A lysine projecting from a helix, close to a histidine and a run of isoleucine-rich strands, marked the site considered here on a helix-turn-helix type 11 domain-containing protein from Gammaproteobacteria. The binder was a nanobody (VHH), numbered sequentially rather than by an antibody scheme. All structures were predicted, and every binding outcome was computed from them rather than measured.

Target sequence: MTSKPSKTQTSFLRRLLVAHLIENDCNTVLKIVKATGMPRRTAQDTIKALHEIEVIIEQYSKGKYRVIDWGAVNKVWIENNLTHVCNVLSYPCVELELNRRTLE

Starting nanobody: QVQLVESGGGLVQAGGSLRLSCAVSGRSANKLYHGWFRQAPGKEREFVAGISAIDDETYVADSAKGRFTISRDNAKNSVYLQMDSLKPEDTALYYCAANYIIFPDEMGLPGAYDYWGQGTQVTVSS

A model of the two together, with the target as the first chain:
């Protein structure tokens, strides 16, 4: 089935994905764009929108972000479902996950 | 939650000076992007000046350049707007606004700011 995901679904999942990326050293707009292929403005808008789902991030140096409060979001779920999230969003995030982490 | 409270408005003669204060609670002021906006009766809300989180880069609208200065005092967790050489056309309700992240190309857009004070009136007599 190739039905189009709703804007509500994609907006929410994109916020989860971007929060996950920030937590895992993909913590600049450039890194997020390179990892996902999303437009730069989309990455910027998503970063700004995280507080709408009670995920609080801060800029700790110019252009670098970190998550300081996950609110109600279960970050372990995101880690375990990253392929699903990327597939719904049509992003190739699986390759970034492997490239950012040392496989031990 | 972030809360902003303005103070320092009032009546002042043309050519005079006034300093507006924005007291920040719920978060350190240096971790927020701040803007000052103003709204005269019957007009749209207008950007006056802004200051970036962390590195304190400032932005001043053309109408205020050379006359208004925005600054941050981390010890008092406050942001200030120093207004010099005031003109009658500066008469407006002045608002402090903030958000966790604002990109440079949206610093002057009210929609980029999620937190707003209630405003402080500045009236400049001729």
């Amino acid at each position: 089935m190739t039905s189009k995901p709703s804007k509500t679904q994609t907006s929410f999942l994109r916020r989860l994905l971007v929060a996950h990326l920030i937590e895992n050293d993909c913590n600049t707009v450039l890194k997020i764009v390179k990892a996902t292929g999303m437009p730069r403005r989309t990455a910027q808008d998503t970063i700004k929108a995280l507080h709408e789902i009670e995920v609080i991030i801060e800029q700790y140096s110019k252009g670098k972000y970190r998550v300081i409060d996950w609110g109600a979001v279960n970050k372990v779920w995101i880690e375990n479902n990253l392929t699903h999230v990327c597939n719904v969003l049509s992003y190739p995030c699986v390759e970034l996950e492997l490239n950012r982490r040392t496989l031990e | 939650q972030v809360q902003l409270v303005e103070s320092g408005g009032g009546l002042v003669q043309a050519g005079g000076s006034l300093r507006l204060s924005c007291a920040v609670s719920g978060r350190s002021a240096n971790k927020l992007y701040h803007g000052w906006f103003r709204q005269a009766p019957g007009k749209e809300r207008e950007f006056v000046a802004g200051i970036s989180a962390i590195d304190d880069e400032t932005y001043v609208a053309d109408s205020a350049k050379g006359r208004f200065t925005i600054s941050r005092d981390n010890a008092k967790n406050s942001v200030y707007l120093q207004m010099d050489s005031l003109k009658p056309e500066d008469t407006a309700l002045y608002y402090c606004a903030a958000n966790y992240i604002i990109f440079p190309d949206e610093m002057g857009l009210p929609g980029a700011y999620d937190y707003w004070g209630q405003g402080t009136q500045v009236t400049v007599s001729s």

Each step edited the incumbent, the best design up to that point, and was compared with it. The starting nanobody had no reliably modelled pose.

## Step 1: D105G

D105G, in CDR3, was predicted to weaken binding. It removed a negative charge and added backbone flexibility, but neither version docked convincingly, so contacts could not explain the result.

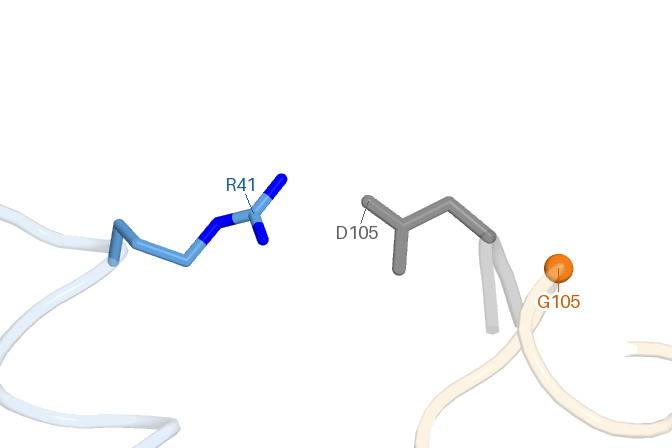
D105G is shown near target R41, with the old side chain gray, the new one orange and target residues blue, as in all close-ups. Throughout, dashed lines are the polar contacts of just the one model drawn; some don't hold up in repeat predictions, and the text doesn't count them.

## Step 2: Y33L

Y33L, in CDR1, came out behind in the prediction. Leucine replaced an aromatic ring and its hydroxyl, with the pose uncertain both before and after.

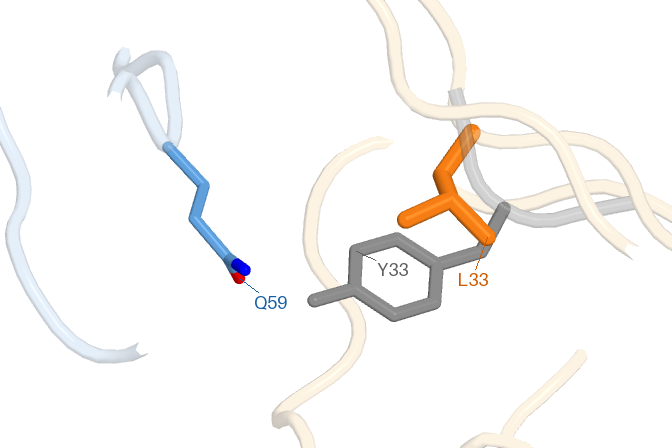
Y33L is shown with target Q59.

## Step 3: F103N

With F103N in CDR3, predicted binding was reduced. A large hydrophobic side chain became small and polar, though there was still no dependable interface to interpret.

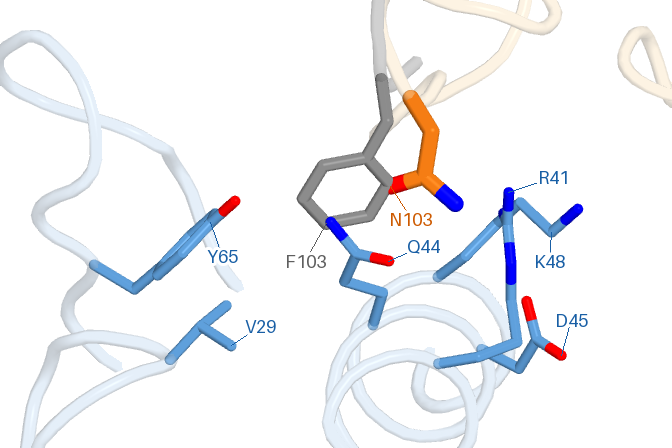
F103N is shown with target V29, R41, Q44, D45, K48 and Y65.

## Step 4: R27F, I101M, F103L

R27F in CDR1, with I101M and F103L in CDR3, was computed to be unfavorable. The pose remained unresolved, and no single edit could be blamed. The starting design stayed the incumbent.

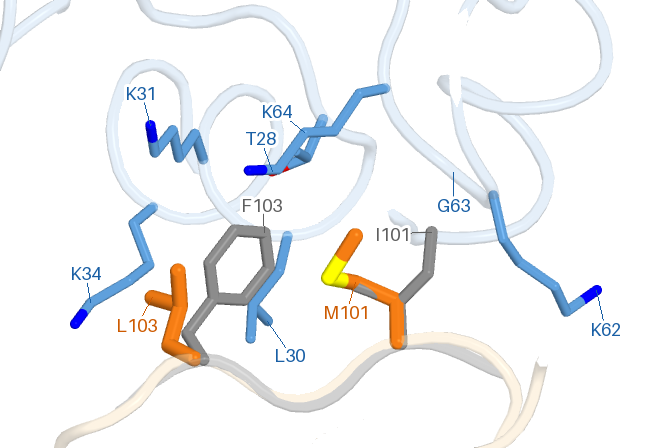
I101M and F103L are shown near target L30, K31, K34 and K62, with the old binder laid onto the new pose.

## Step 5: N99A

N99A, in CDR3, was expected to enhance affinity and was carried forward. A credible pose now emerged, although binder A99 itself made no consistent contact with the target. The benefit was probably indirect, perhaps through the shape of the loop.

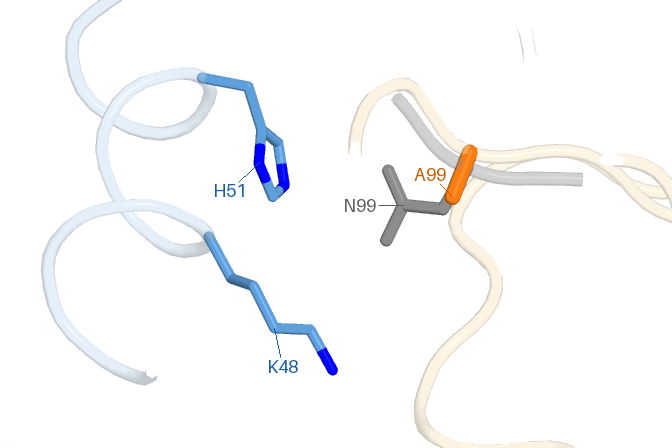
N99A is shown with target K48 and H51.

## Step 6: A112V

A112V, in CDR3, was predicted to weaken binding greatly. The alanine had only grazed target K48, and with valine the pose became unreliable. A branched side chain may have crowded this spot or distorted the loop.

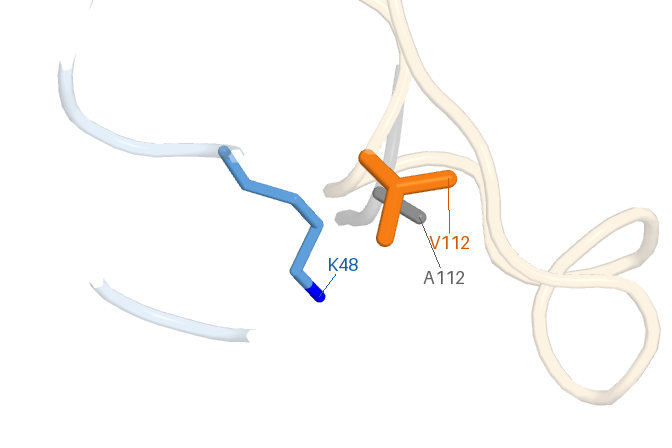
A112V is shown with target K48.

## Step 7: D114V

D114V, in CDR3, came out ahead in the prediction and became the incumbent. The aspartate had scarcely reached target H51, whereas valine packed against it, suggesting that the ring suited a nonpolar neighbor. Binder Y100 also gained packing on target E58, while binder E57 lost its salt bridge to target K62.

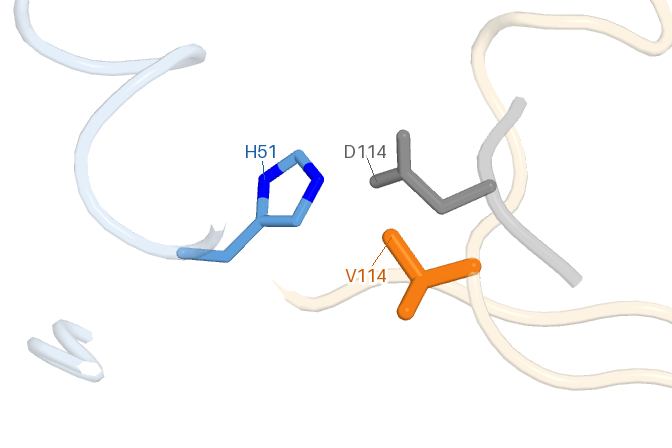
D114V is shown with target H51.

## Step 8: G108P

G108P, in CDR3, was computed to be strongly unfavorable, leaving no trustworthy pose. The glycine had made no persistent target contact, so the likelier cause was proline's restriction of the loop backbone.

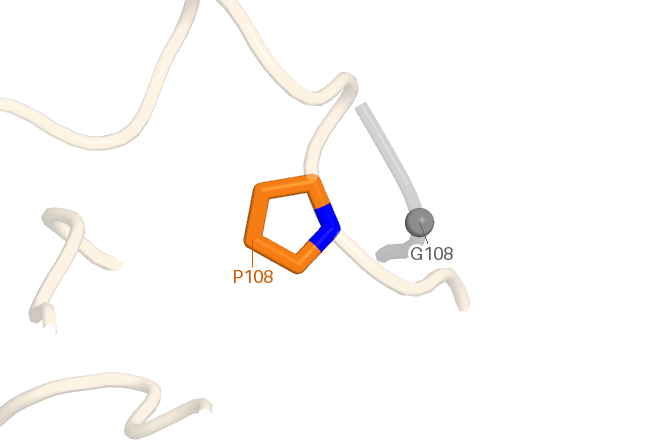
G108P is shown laid onto the earlier design's pose, with no target residue close enough to draw.

## Step 9: Y33R, F103W, V114S

Predicted binding fell sharply with Y33R, F103W and V114S together. In the incumbent, Y33 hydrogen-bonded to target Q59, F103 packed on target V29, Q44 and K48, and V114 rested on target H51. The variant could not be placed reliably, and the three effects were inseparable.

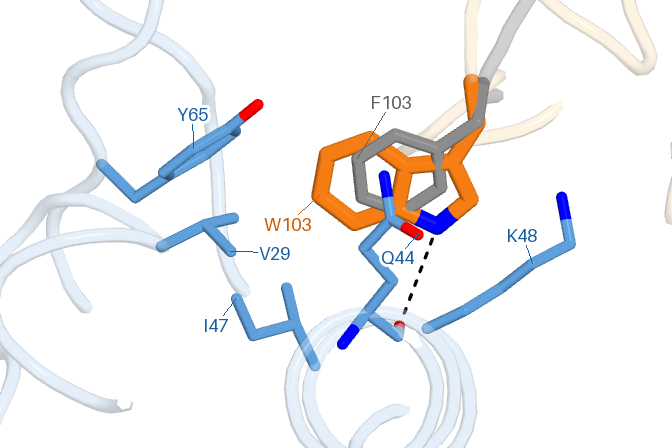
F103W is shown with target V29, Q44, I47, K48 and Y65.

## Step 10: D55G, F103I, V114D

D55G in CDR2, combined with F103I and V114D, was expected to reduce affinity substantially. The edits removed a salt bridge to target K62, shrank the side chain lying on target V29, Q44 and K48, and returned aspartate beside target H51. Any of these could have contributed to the loss of a defined pose.

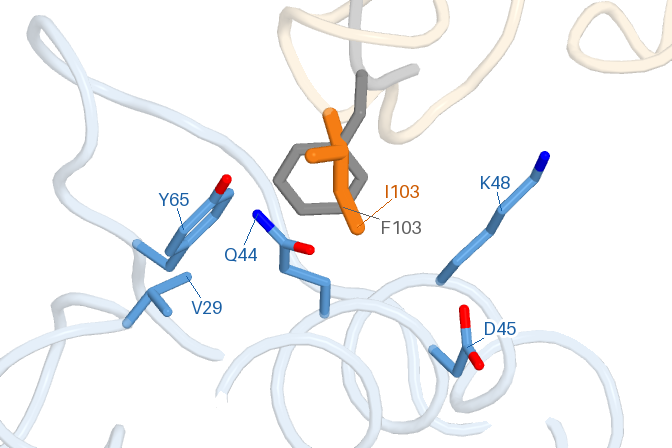
F103I is shown with target V29, Q44, D45, K48 and Y65.

## Step 11: Y33G, I101T, F103Q

Y33G, I101T and F103Q came out far behind in the prediction, without a convincing pose. Binder I101 had packed on target I47, I57, E58 and Y65. Making both it and F103 polar plausibly undermined a hydrophobic patch, though the bond from binder Y33 to target Q59 was removed as well.

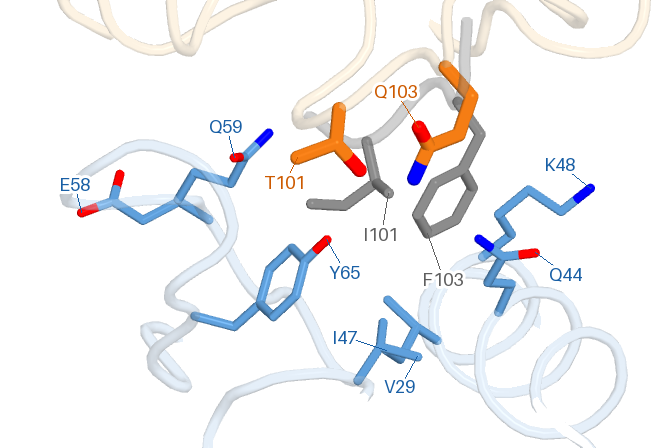
I101T and F103Q are shown laid onto the earlier design's pose, with target V29, Q44, I47, K48, E58, Q59 and Y65.

## Step 12: Y33F

Y33F was computed to be unfavorable. Without its hydroxyl, the residue lost the hydrogen bond to target Q59 and held no stable contact. Binder I101 gained packing on target K48, and both I101 and binder A112 gained backbone hydrogen bonds to that lysine. These apparently did not compensate, suggesting that the hydroxyl was useful in this pose.

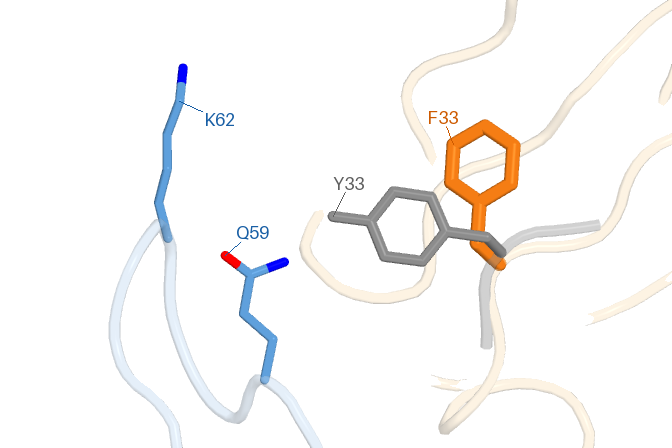
Y33F is shown with target Q59 and K62.

## Step 13: Y33S, E57G, V114E

Together, Y33S, E57G in CDR2 and V114E were predicted to weaken binding markedly. Binder E57 had only brushed target K62, whereas the other two edits replaced firmer contacts with target Q59 and H51. The pose became uncertain, and the edits could not be judged individually.

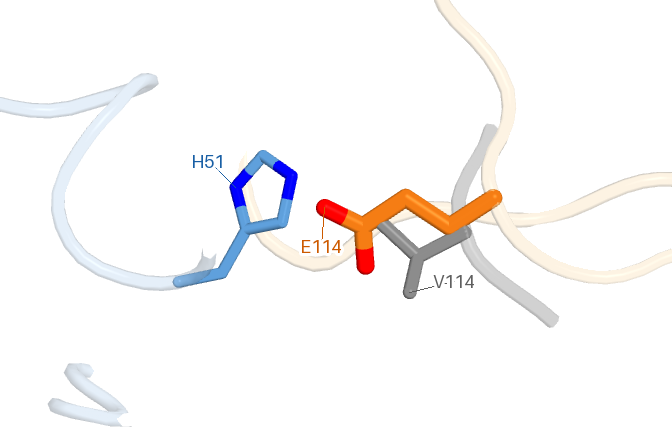
V114E is shown with target H51.

## Step 14: K31Q

Predicted binding was reduced by K31Q in CDR1. The lysine had sat close to the like-charged target R66. Glutamine removed that pairing and hydrogen-bonded to target E58, while binder F103 gained packing on target Y65. These seemingly helpful changes did not explain the outcome.

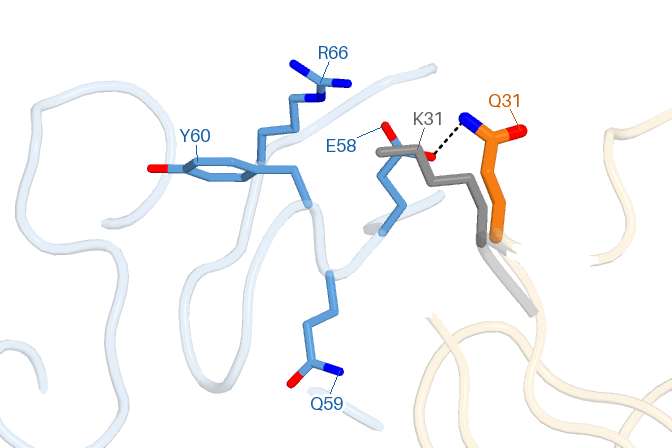
K31Q is shown with target E58, Q59, Y60 and R66.

## Step 15: R27K, Y100N, F103P

R27K, Y100N and F103P were computed to be highly unfavorable, and no credible pose remained. Binder R27 had made only marginal contact with target I68, but binder Y100 had covered target I56, I57, E58 and I68. Losing the rings at both 100 and 103 was a plausible cause, though neither edit was isolated.

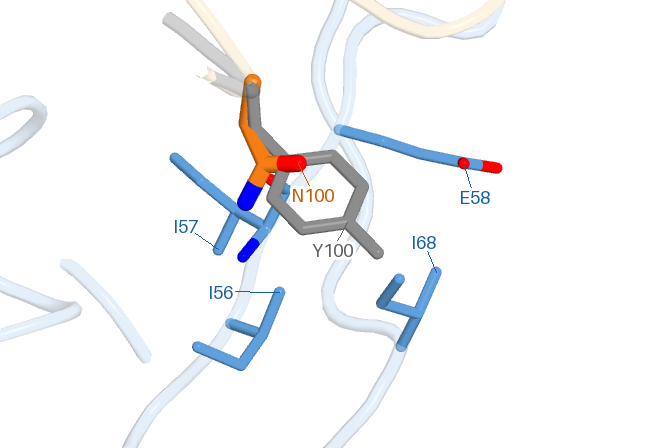
Y100N is shown laid onto the earlier design's pose, with target I56, I57, E58 and I68.

## Step 16: F103L

F103L alone was expected to reduce affinity severely. Phenylalanine had spanned target V29, Q44 and K48, and leucine did not sustain a reliable pose. Hydrophobicity alone therefore seemed insufficient. A flat ring may have better matched the valine and the aliphatic stems of the two polar residues.

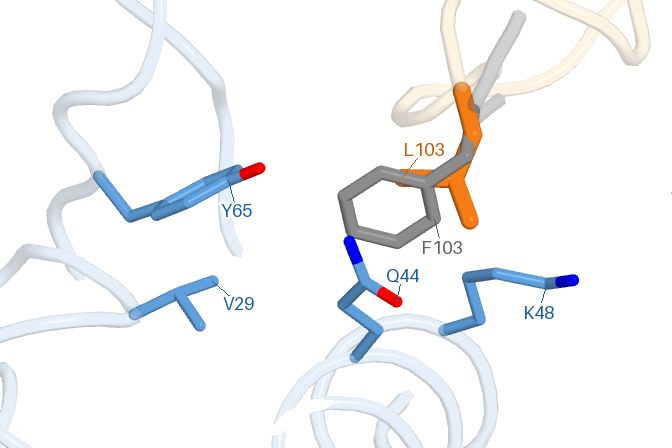
F103L is shown with target V29, Q44, K48 and Y65.

## Step 17: I101A

I101A came out far behind in the prediction. Isoleucine had packed on target I47, I57, E58 and Y65, and with alanine the pose was no longer dependable. A methyl group was probably too small to fill this space between helix and strands.

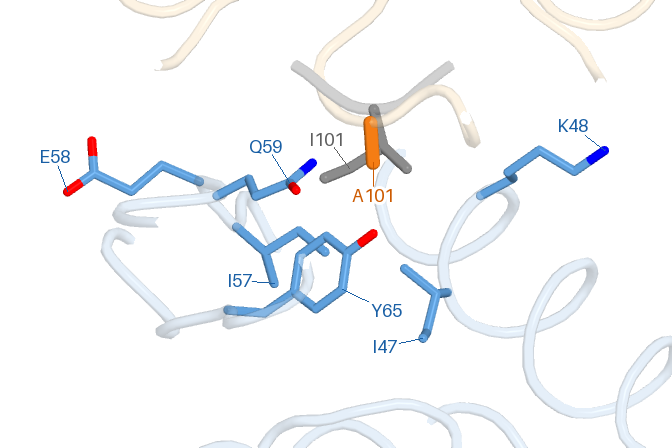
I101A is shown with target I47, K48, I57, E58, Q59 and Y65.

## Step 18: K31A, D55L, I101V

With K31A, D55L and I101V, predicted binding was improved, and all three were carried forward. Binder A31 lightly touched target I57, E58 and I68, without the lysine's charge near target R66. Binder L55 packed on target S61 and K62 in place of the salt bridge. Binder V101 kept target I47 and I57, gave up E58 and Y65, and added packing and a backbone hydrogen bond to K48.

The pose also shifted. Binder R27 gained packing, a salt bridge and a hydrogen bond to the backbone at target E54. Binder Y100 lost packing on target E58 and I68, and binder D105 lost a salt bridge to target R41. The gain could not be assigned to one edit.

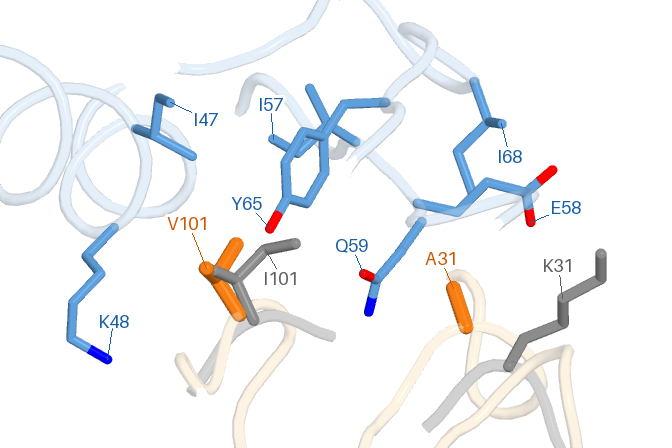
I101V and K31A are shown with target I47, K48, I57, E58, Q59, Y65 and I68.

## Step 19: S28R

S28R, in CDR1, was predicted to strengthen binding and was retained. Serine had only skimmed target I56, I68 and D69. Arginine packed on all three, hydrogen-bonded to the I68 backbone and formed a salt bridge with D69. Its long stem and charged tip seemed to suit this greasy surface with an acidic edge, outweighing the loss of binder I54's packing on target Q59.

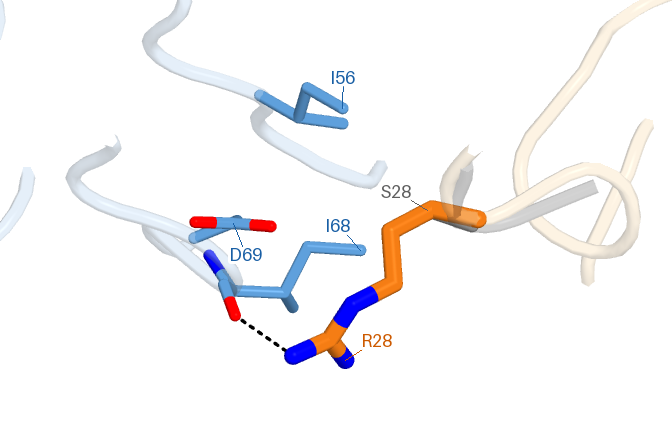
S28R is shown with target I56, I68 and D69.

## Overall design and target preferences

The best design carried S28R, K31A, D55L, N99A, I101V and D114V. It came out far ahead of the start in the prediction, and its interface was modelled with confidence.

Final nanobody: QVQLVESGGGLVQAGGSLRLSCAVSGRRANALYHGWFRQAPGKEREFVAGISAILDETYVADSAKGRFTISRDNAKNSVYLQMDSLKPEDTALYYCAAAYVIFPDEMGLPGAYVYWGQGTQVTVSS

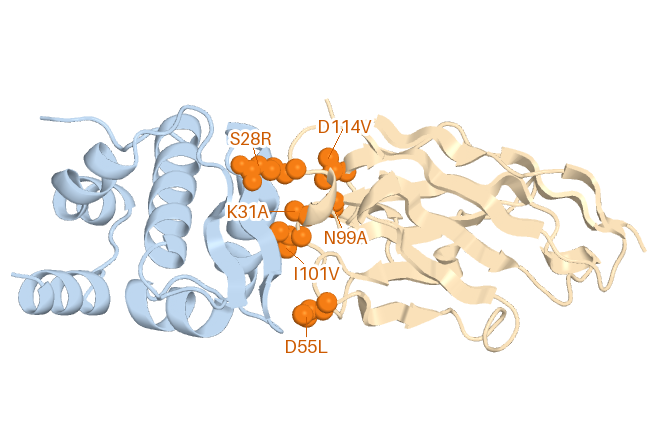
The whole final complex is shown with the target pale blue, the binder pale orange and side chains that differ from the start as orange spheres.

The predictions favored a largely hydrophobic CDR3 around target K48. Binder F103 covered target V29, Q44, I47 and K48, and no replacement for it fared well. Position 101 suited a branched nonpolar side chain, isoleucine or valine, against target I47 and I57. Binder V114 and Y100 packed on target H51, with the tyrosine also reaching I56. Target K48 was further held by a salt bridge from binder E106 and backbone hydrogen bonds from binder V101 and A112.

Around this core, the models favored CDR1 arginines at 27 and 28, facing the acidic target residues E54 and D69 and lying across I56. In CDR2, nonpolar I54 and L55 packed on target E58 and S61. Alanine was preferred to asparagine at binder 99, and tyrosine to phenylalanine at 33, although neither position was among the final interface contacts.

The predictions argued against shrinking binder 103 or making it polar, cutting 101 to alanine, enlarging A112 to valine, placing proline at 108 or putting an acidic side chain at 114.